Biochemist: What surface does the binder cover on our target, an Immunity 22 family protein from Gammaproteobacteria? The binder is an antibody Fv, numbered sequentially along each chain.

Target: MSDNKVHLWIGSNFLSEEDYMSYFELDYSTEGDIDDPNYKVRGFCRDLGIKWYDEDFIGIIPREENEVSLDILLEEAAIDEDEIKTVKAKCKSLGIKKANAMVWYADAELNIKPDSAISYNGLKYIGLFEGD

Starting Fv: VH: EVQLQESGPSLVKPSQTLSLTCSVTGDSVTKKSWSWIRKFPGNKLEYMGYILRDGDTDYHPSLKSRISITRDTSKNQHYLQLSSVTTEDTATYYCANVRLRYWGEGTLVTVSA VL: DIVLTQSPATLSVTPGDSVSLSCRASQSVGLRLHWYQQKSHESPRLLIKYANERESGIPSRFSGSGSGTDFTLSINSVETEDFGMYFCQQSNSMPYTFGGGTKLEIK

Here is the predicted structure of the unmutated complex.
Amino acid sequence: MSDNKVHLWIGSNFLSEEDYMSYFELDYSTEGDIDDPNYKVRGFCRDLGIKWYDEDFIGIIPREENEVSLDILLEEAAIDEDEIKTVKAKCKSLGIKKANAMVWYADAELNIKPDSAISYNGLKYIGLFEGD
Amino acid sequence: EVQLQESGPSLVKPSQTLSLTCSVTGDSVTKKSWSWIRKFPGNKLEYMGYILRDGDTDYHPSLKSRISITRDTSKNQHYLQLSSVTTEDTATYYCANVRLRYWGEGTLVTVSA
Amino acid sequence: DIVLTQSPATLSVTPGDSVSLSCRASQSVGLRLHWYQQKSHESPRLLIKYANERESGIPSRFSGSGSGTDFTLSINSVETEDFGMYFCQQSNSMPYTFGGGTKLEIK
């Protein structure tokens, strides 16, 4: 397995900054005890079917005010620049010509089965790519 | 690592076209999006505009009628052209990537009769 | 155009002092505010991106905070190599703009 792989989500979300960011929040009220009966699985983890992700490996890129060219967004992606053409082609096949939001996760060992048809807070899963 | 170096004239007469070259090493010019920035006397910086990987450009509104940013993949270079210059275009010119992580060394251009 | 106003224009300090530099935007830029250092005869160097993310290779004595319209660059225990110009820059909308700068100089 390559240890330098990055999951990528791209799409559009125009919620308030508070509402947008709350989707990614982890519940620290049980001090990281995810087996505590009071622990709550939040939006991103719920949609991925997991209880926890490592905040050190996620990039939640600040949204653009309006939809922009994918080239503007992808300057900030933690993917190998040789993957850019493939990412753009995948975005096109998913109906994404422009977007304002991007998230990446740099741990291919995270056991997830993302679905390109599901909306992750307005973003679509694009794929797993070589990291930069 | 990506390295950028500006080249071109240091002295340009009013009404002429200022033409600068940015030579890119350590990466292909088509794999990144590129920009030009200038610093006026008195430490005022201005983001002049950019060229994206697909060739699309966007420019500072005050410069739109006079500016062109282009590239040449065979030479691994990108270019600034600024037409109809005046003494107010005297500045140090930098090339950079669009997100301003990589900067050239800068080149001073003086516009004077 | 989004105007970025930096204050103070000049900070005169002794090495070892801790300082804060202000950048205020004329309208919200969210987190799309970045900080650069420029020493004499050098190109600008990116220090902090997205208000609070330190660029690789930047010493931990540099930190950033703020969102929206009010931003701060903090330097904890200034060192002699830190003297120079500091600029904020917004990338929320074109034209991208810079602040007028703060000069950090030795007292």

Structural biologist: A strongly acidic patch. VH covers a helical stretch with D71, I72, E75, E81 and D82, while VL lies mainly over the loop from P62 to E65. Both reach E64 and E76. All structures and outcomes here are model predictions, untested by experiment.

Biochemist: What does VL S93P do in CDR-L3, where the serine only grazes the target's E65?

Structural biologist: It ranks better and becomes the current lead. Proline also just brushes E65, and VL N92 loses its hydrogen bond to that residue. The contacts don't explain the gain, though proline may stiffen the loop.

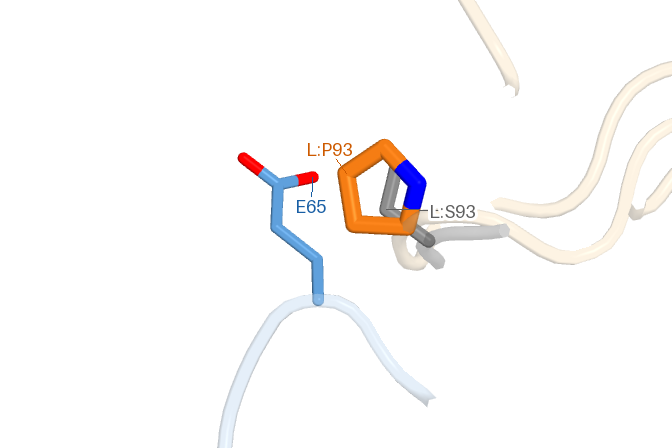
VL S93P beside the target's E65, with the old side chain gray, the new one orange and target residues blue. These views use one predicted model apiece and draw its polar contacts as dashes; some don't hold up in repeat predictions, and the text doesn't count them.

Biochemist: Next door, VL N92 is now only lightly touching E65. How about N92K?

Structural biologist: That is predicted to be very harmful, and the model finds no convincing placement for the binder. Lysine complements the charge, but may be too long for this position.

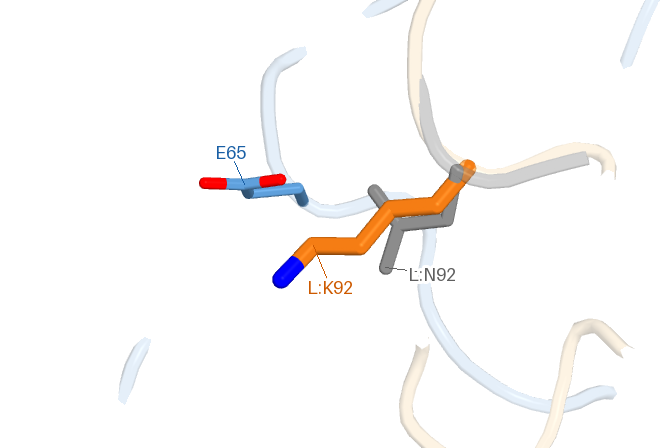
VL N92K near the target's E65, laid onto the earlier design's pose.

Biochemist: VH R53, in CDR-H2, forms salt bridges with the target's D71 and E75, hydrogen-bonds to the D71 backbone, and rests against D71 and I84. What happens with R53Y?

Structural biologist: The variant is far less likely to bind, by the model, and has no reliable pose. Tyrosine offers bulk, but probably cannot replace a positive charge shared between two carboxylates.

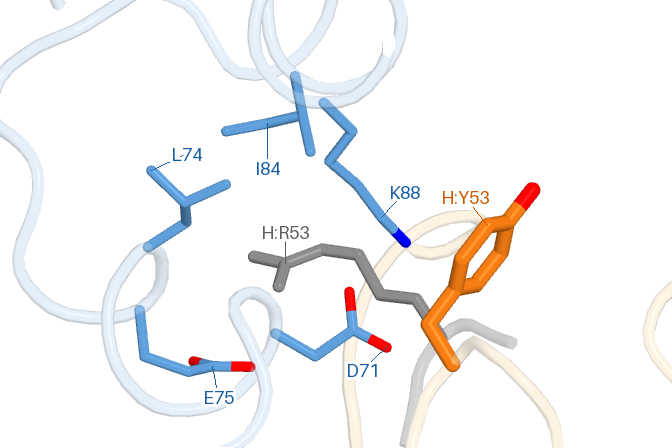
VH R53Y with the target's D71, L74, E75, I84 and K88.

Biochemist: VH L52 lies against the target's D71 and I72. And L52I?

Structural biologist: It ranks worse. Isoleucine touches the same residues, so the cause is unclear; branching nearer the backbone may fit less comfortably.

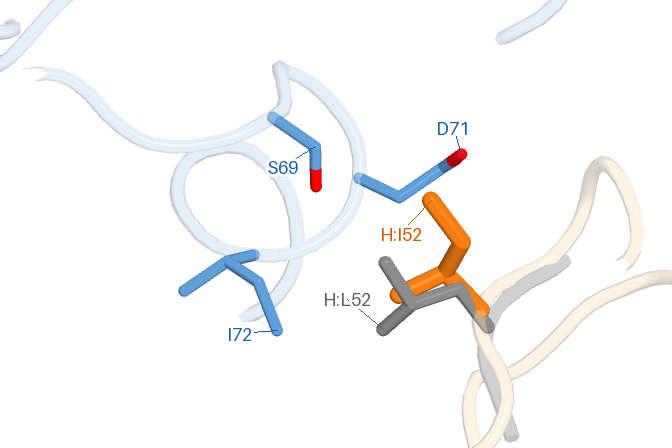
VH L52I with the target's S69, D71 and I72.

Biochemist: What about VH R53D, at the arginine that bridges D71 and E75?

Structural biologist: It is predicted to destabilize the complex severely, and no trustworthy pose emerges. Aspartate presumably turns attraction to those acids into repulsion.

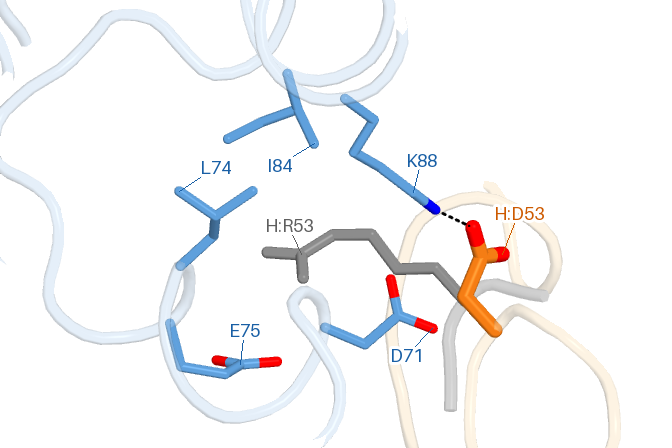
VH R53D with the target's D71, L74, E75, I84 and K88.

Biochemist: In CDR-L2, VL Y50 contacts the target's P62 and E76 and hydrogen-bonds to E76. How does Y50L fare?

Structural biologist: It is predicted to bind more tightly, so it joins S93P in the current lead. Leucine keeps both contacts without the hydrogen bond, and VH S33 loses a backbone hydrogen bond to the target's E75. A smaller nonpolar group may simply fit better beside P62.

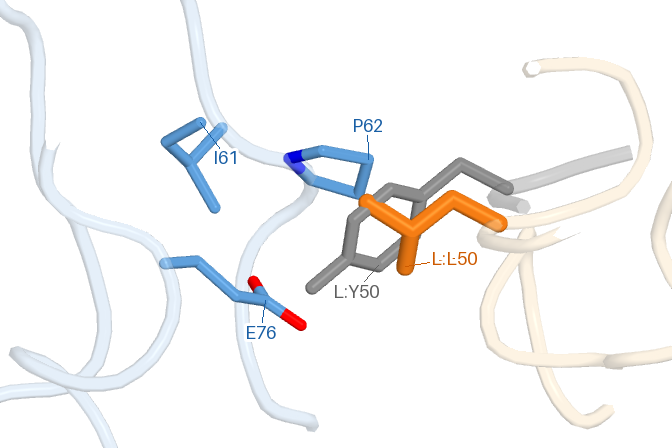
VL Y50L with the target's I61, P62 and E76.

Biochemist: On this new background, VH R53 still pairs with D71 and E75. What does R53D do here?

Structural biologist: Again it ranks far worse, though now there is a pose to inspect. The aspartate forms a salt bridge with the target's K88 and a backbone hydrogen bond to D71, but sits near D71's negative charge. Among other shifts, VH K31 loses its salt bridge to D82. Reaching K88 apparently cannot replace the arginine's network.

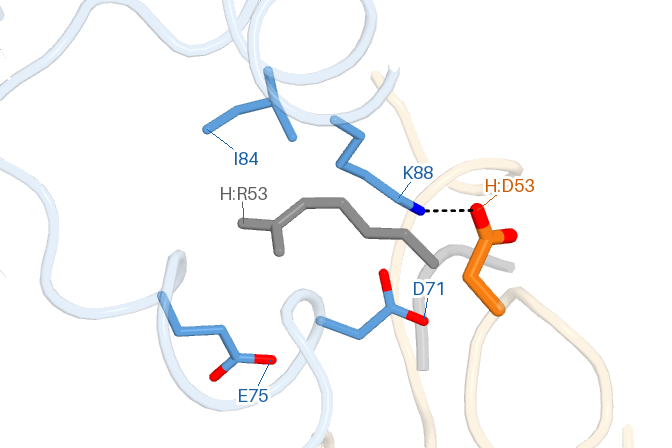
VH R53D with the target's D71, E75, I84 and K88.

Biochemist: VL L31, in CDR-L1, leans on the target's P62. What comes of L31I?

Structural biologist: Binding is predicted to be much weaker. Isoleucine still meets P62, so the contacts leave this unexplained. Perhaps its shape disturbs the loop.

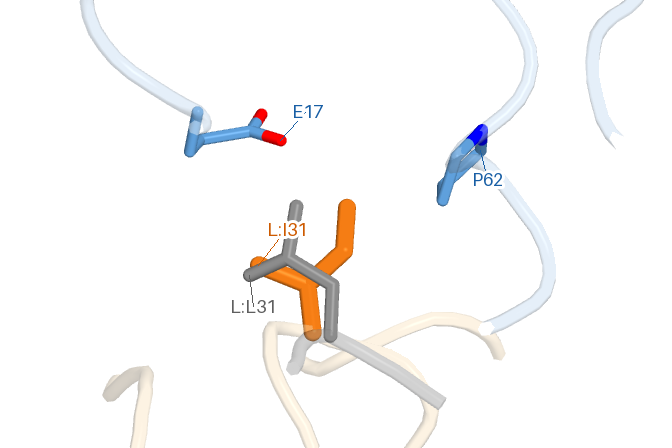
VL L31I with the target's E17 and P62.

Biochemist: VH R99, in CDR-H3, has salt bridges to the target's E64 and E76, a hydrogen bond to the I72 backbone, and contact with E75. Suppose we take R99F?

Structural biologist: It is predicted to be harmless but no improvement, so the current lead keeps arginine. The ring lies against E75 and E76, and that packing may offset the lost polar bonds.

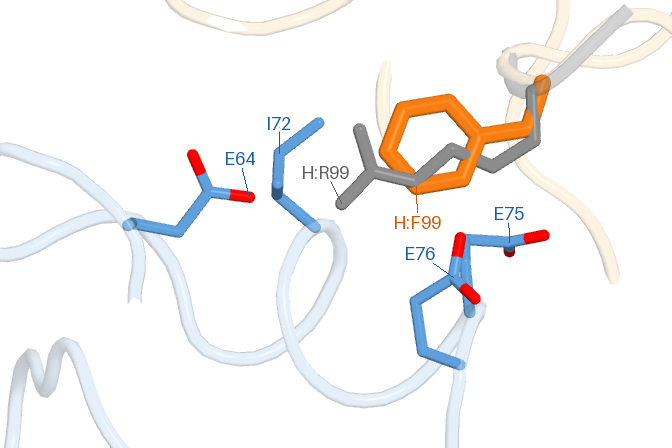
VH R99F with the target's E64, I72, E75 and E76.

Biochemist: And R99Y, replacing those same arginine contacts?

Structural biologist: That variant ranks worse than the current lead. Tyrosine packs against the same residues as phenylalanine and adds a hydrogen bond to E64. Possibly that bond doesn't repay the cost of taking the hydroxyl out of water.

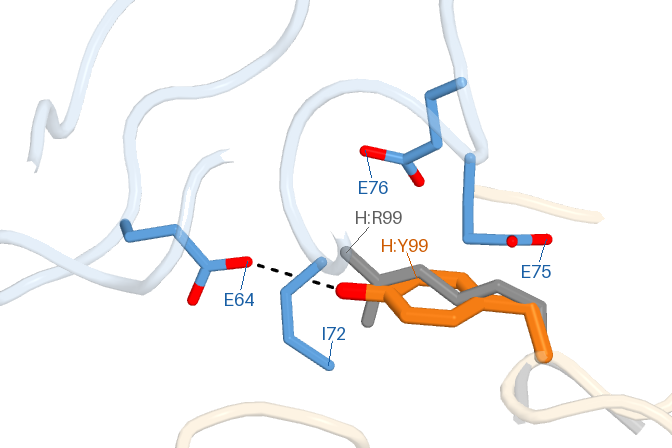
VH R99Y with the target's E64, I72, E75 and E76.

Biochemist: In CDR-H1, VH K31 lies along the target's E81 and forms a salt bridge with D82. What about K31P?

Structural biologist: The model makes it much less likely to bind and cannot place it with confidence. Proline removes the charge and constrains the backbone, and either could be responsible.

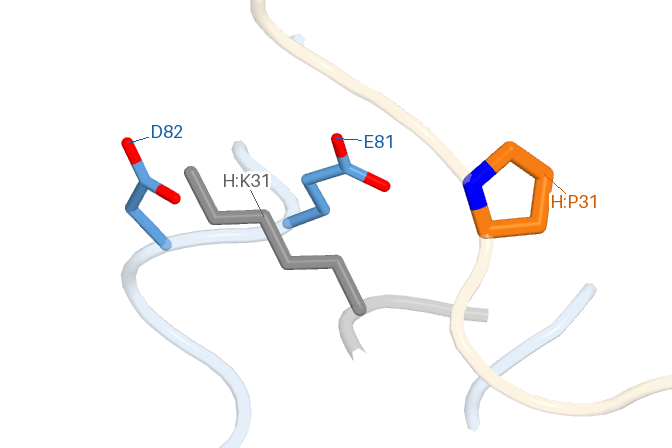
VH K31P near the target's E81 and D82, laid onto the earlier design's pose.

Biochemist: VH S33 makes only glancing contact with the target's D71 and E75. How does S33H do?

Structural biologist: The swap is predicted to be very harmful, leaving no dependable pose. There is probably too little room for a ring against the helix.

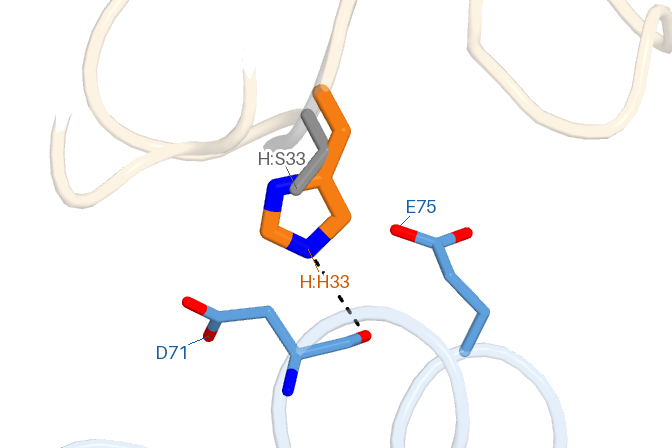
VH S33H with the target's D71 and E75.

Biochemist: VH D27 sits near the target's E81, acid beside acid. What is the effect of D27Y?

Structural biologist: It is predicted to bind more weakly. Tyrosine packs against E81 and hydrogen-bonds to it, but VH K31 loses its own packing there. The ring may displace a more useful contact.

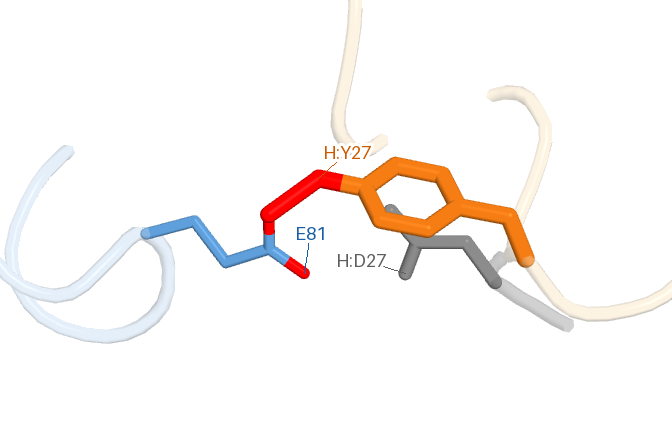
VH D27Y with the target's E81.

Biochemist: Back in CDR-L3, VL S91 hardly reaches the target's E64. And S91D?

Structural biologist: This swap is predicted to stabilize the complex and enters the current lead. The aspartate sits near the like-charged E76, so the benefit is probably indirect: VH R99 gains contact with the target's I72, and VL N92 with E64.

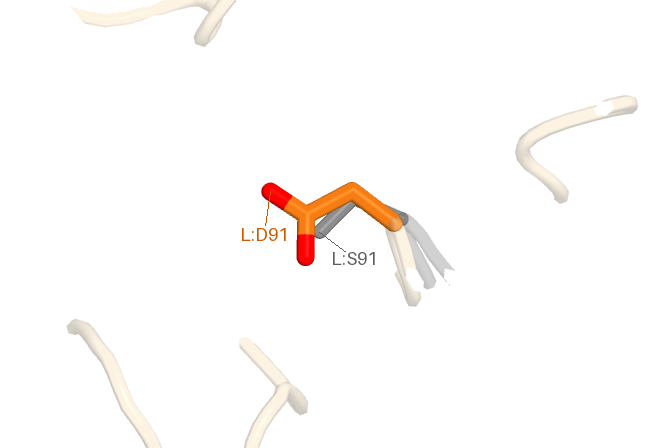
VL S91D, with no target residue close enough to be drawn.

Biochemist: The proline now at VL 93 skims the target's N66. What does P93K do?

Structural biologist: It ranks better, and lysine replaces proline in the current lead. It lies along E65 and forms a salt bridge with it, the likely source of the gain. Nearby, VL R32 trades its E64 salt bridge for packing against P62 and R63, while VH R99 lets go of I72 and VH S33 regains its backbone bond to E75.

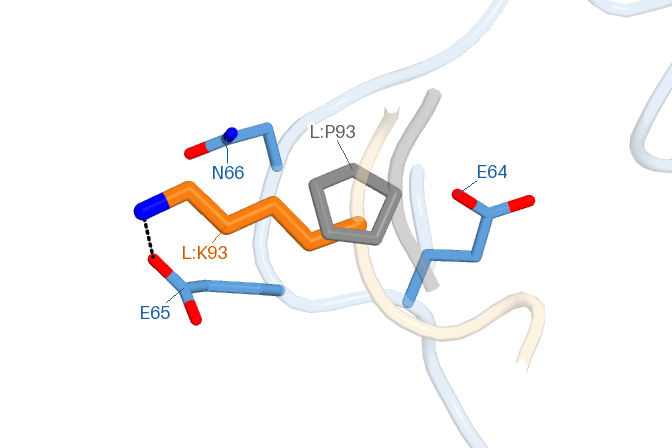
VL P93K with the target's E64, E65 and N66.

Biochemist: VH N97, in CDR-H3, hydrogen-bonds to the target's E75. What about N97R?

Structural biologist: It ranks about the same, so asparagine stays. Arginine gains a salt bridge to E75, but the VH K31 bridge to D82 disappears, as do hydrogen bonds from VH S33 to E75 and VH R53 to D71. These changes may cancel out.

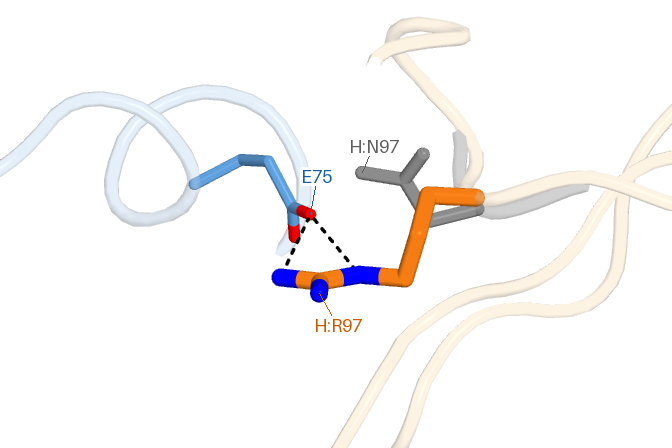
VH N97R with the target's E75.

Biochemist: Which design comes out best overall?

Structural biologist: The one with VL Y50L/S91D/S93K and an unchanged VH. It ranks far better than the start, and its interface is predicted with confidence.

Final Fv: VH: EVQLQESGPSLVKPSQTLSLTCSVTGDSVTKKSWSWIRKFPGNKLEYMGYILRDGDTDYHPSLKSRISITRDTSKNQHYLQLSSVTTEDTATYYCANVRLRYWGEGTLVTVSA VL: DIVLTQSPATLSVTPGDSVSLSCRASQSVGLRLHWYQQKSHESPRLLIKLANERESGIPSRFSGSGSGTDFTLSINSVETEDFGMYFCQQDNKMPYTFGGGTKLEIK

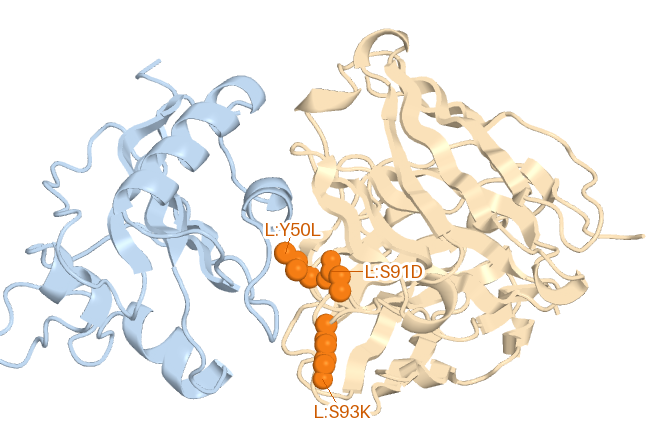
The final complex, with the target pale blue, the binder pale orange and side chains that differ from the start as orange spheres.

Biochemist: So what does this target want from a binder?

Structural biologist: The predictions favor well-placed positive charges: arginine at VH 53 between the target's D71 and E75, lysine at VH 31 by E81 and D82, and lysine at VL 93 against E65. They favor leucine on the nonpolar spots, with VH 52 on I72 and VL 31 and VL 50 on P62. VH 99 accepts arginine or phenylalanine, and VL 91 prefers aspartate to serine despite the acidic surface.

They argue against tyrosine or aspartate at VH 53, isoleucine at VH 52 or VL 31, proline at VH 31, histidine for the small VH S33, and tyrosine at VH 27 or VH 99. Positive charge alone is not enough: lysine is predicted to be helpful at VL 93 but very harmful at VL 92.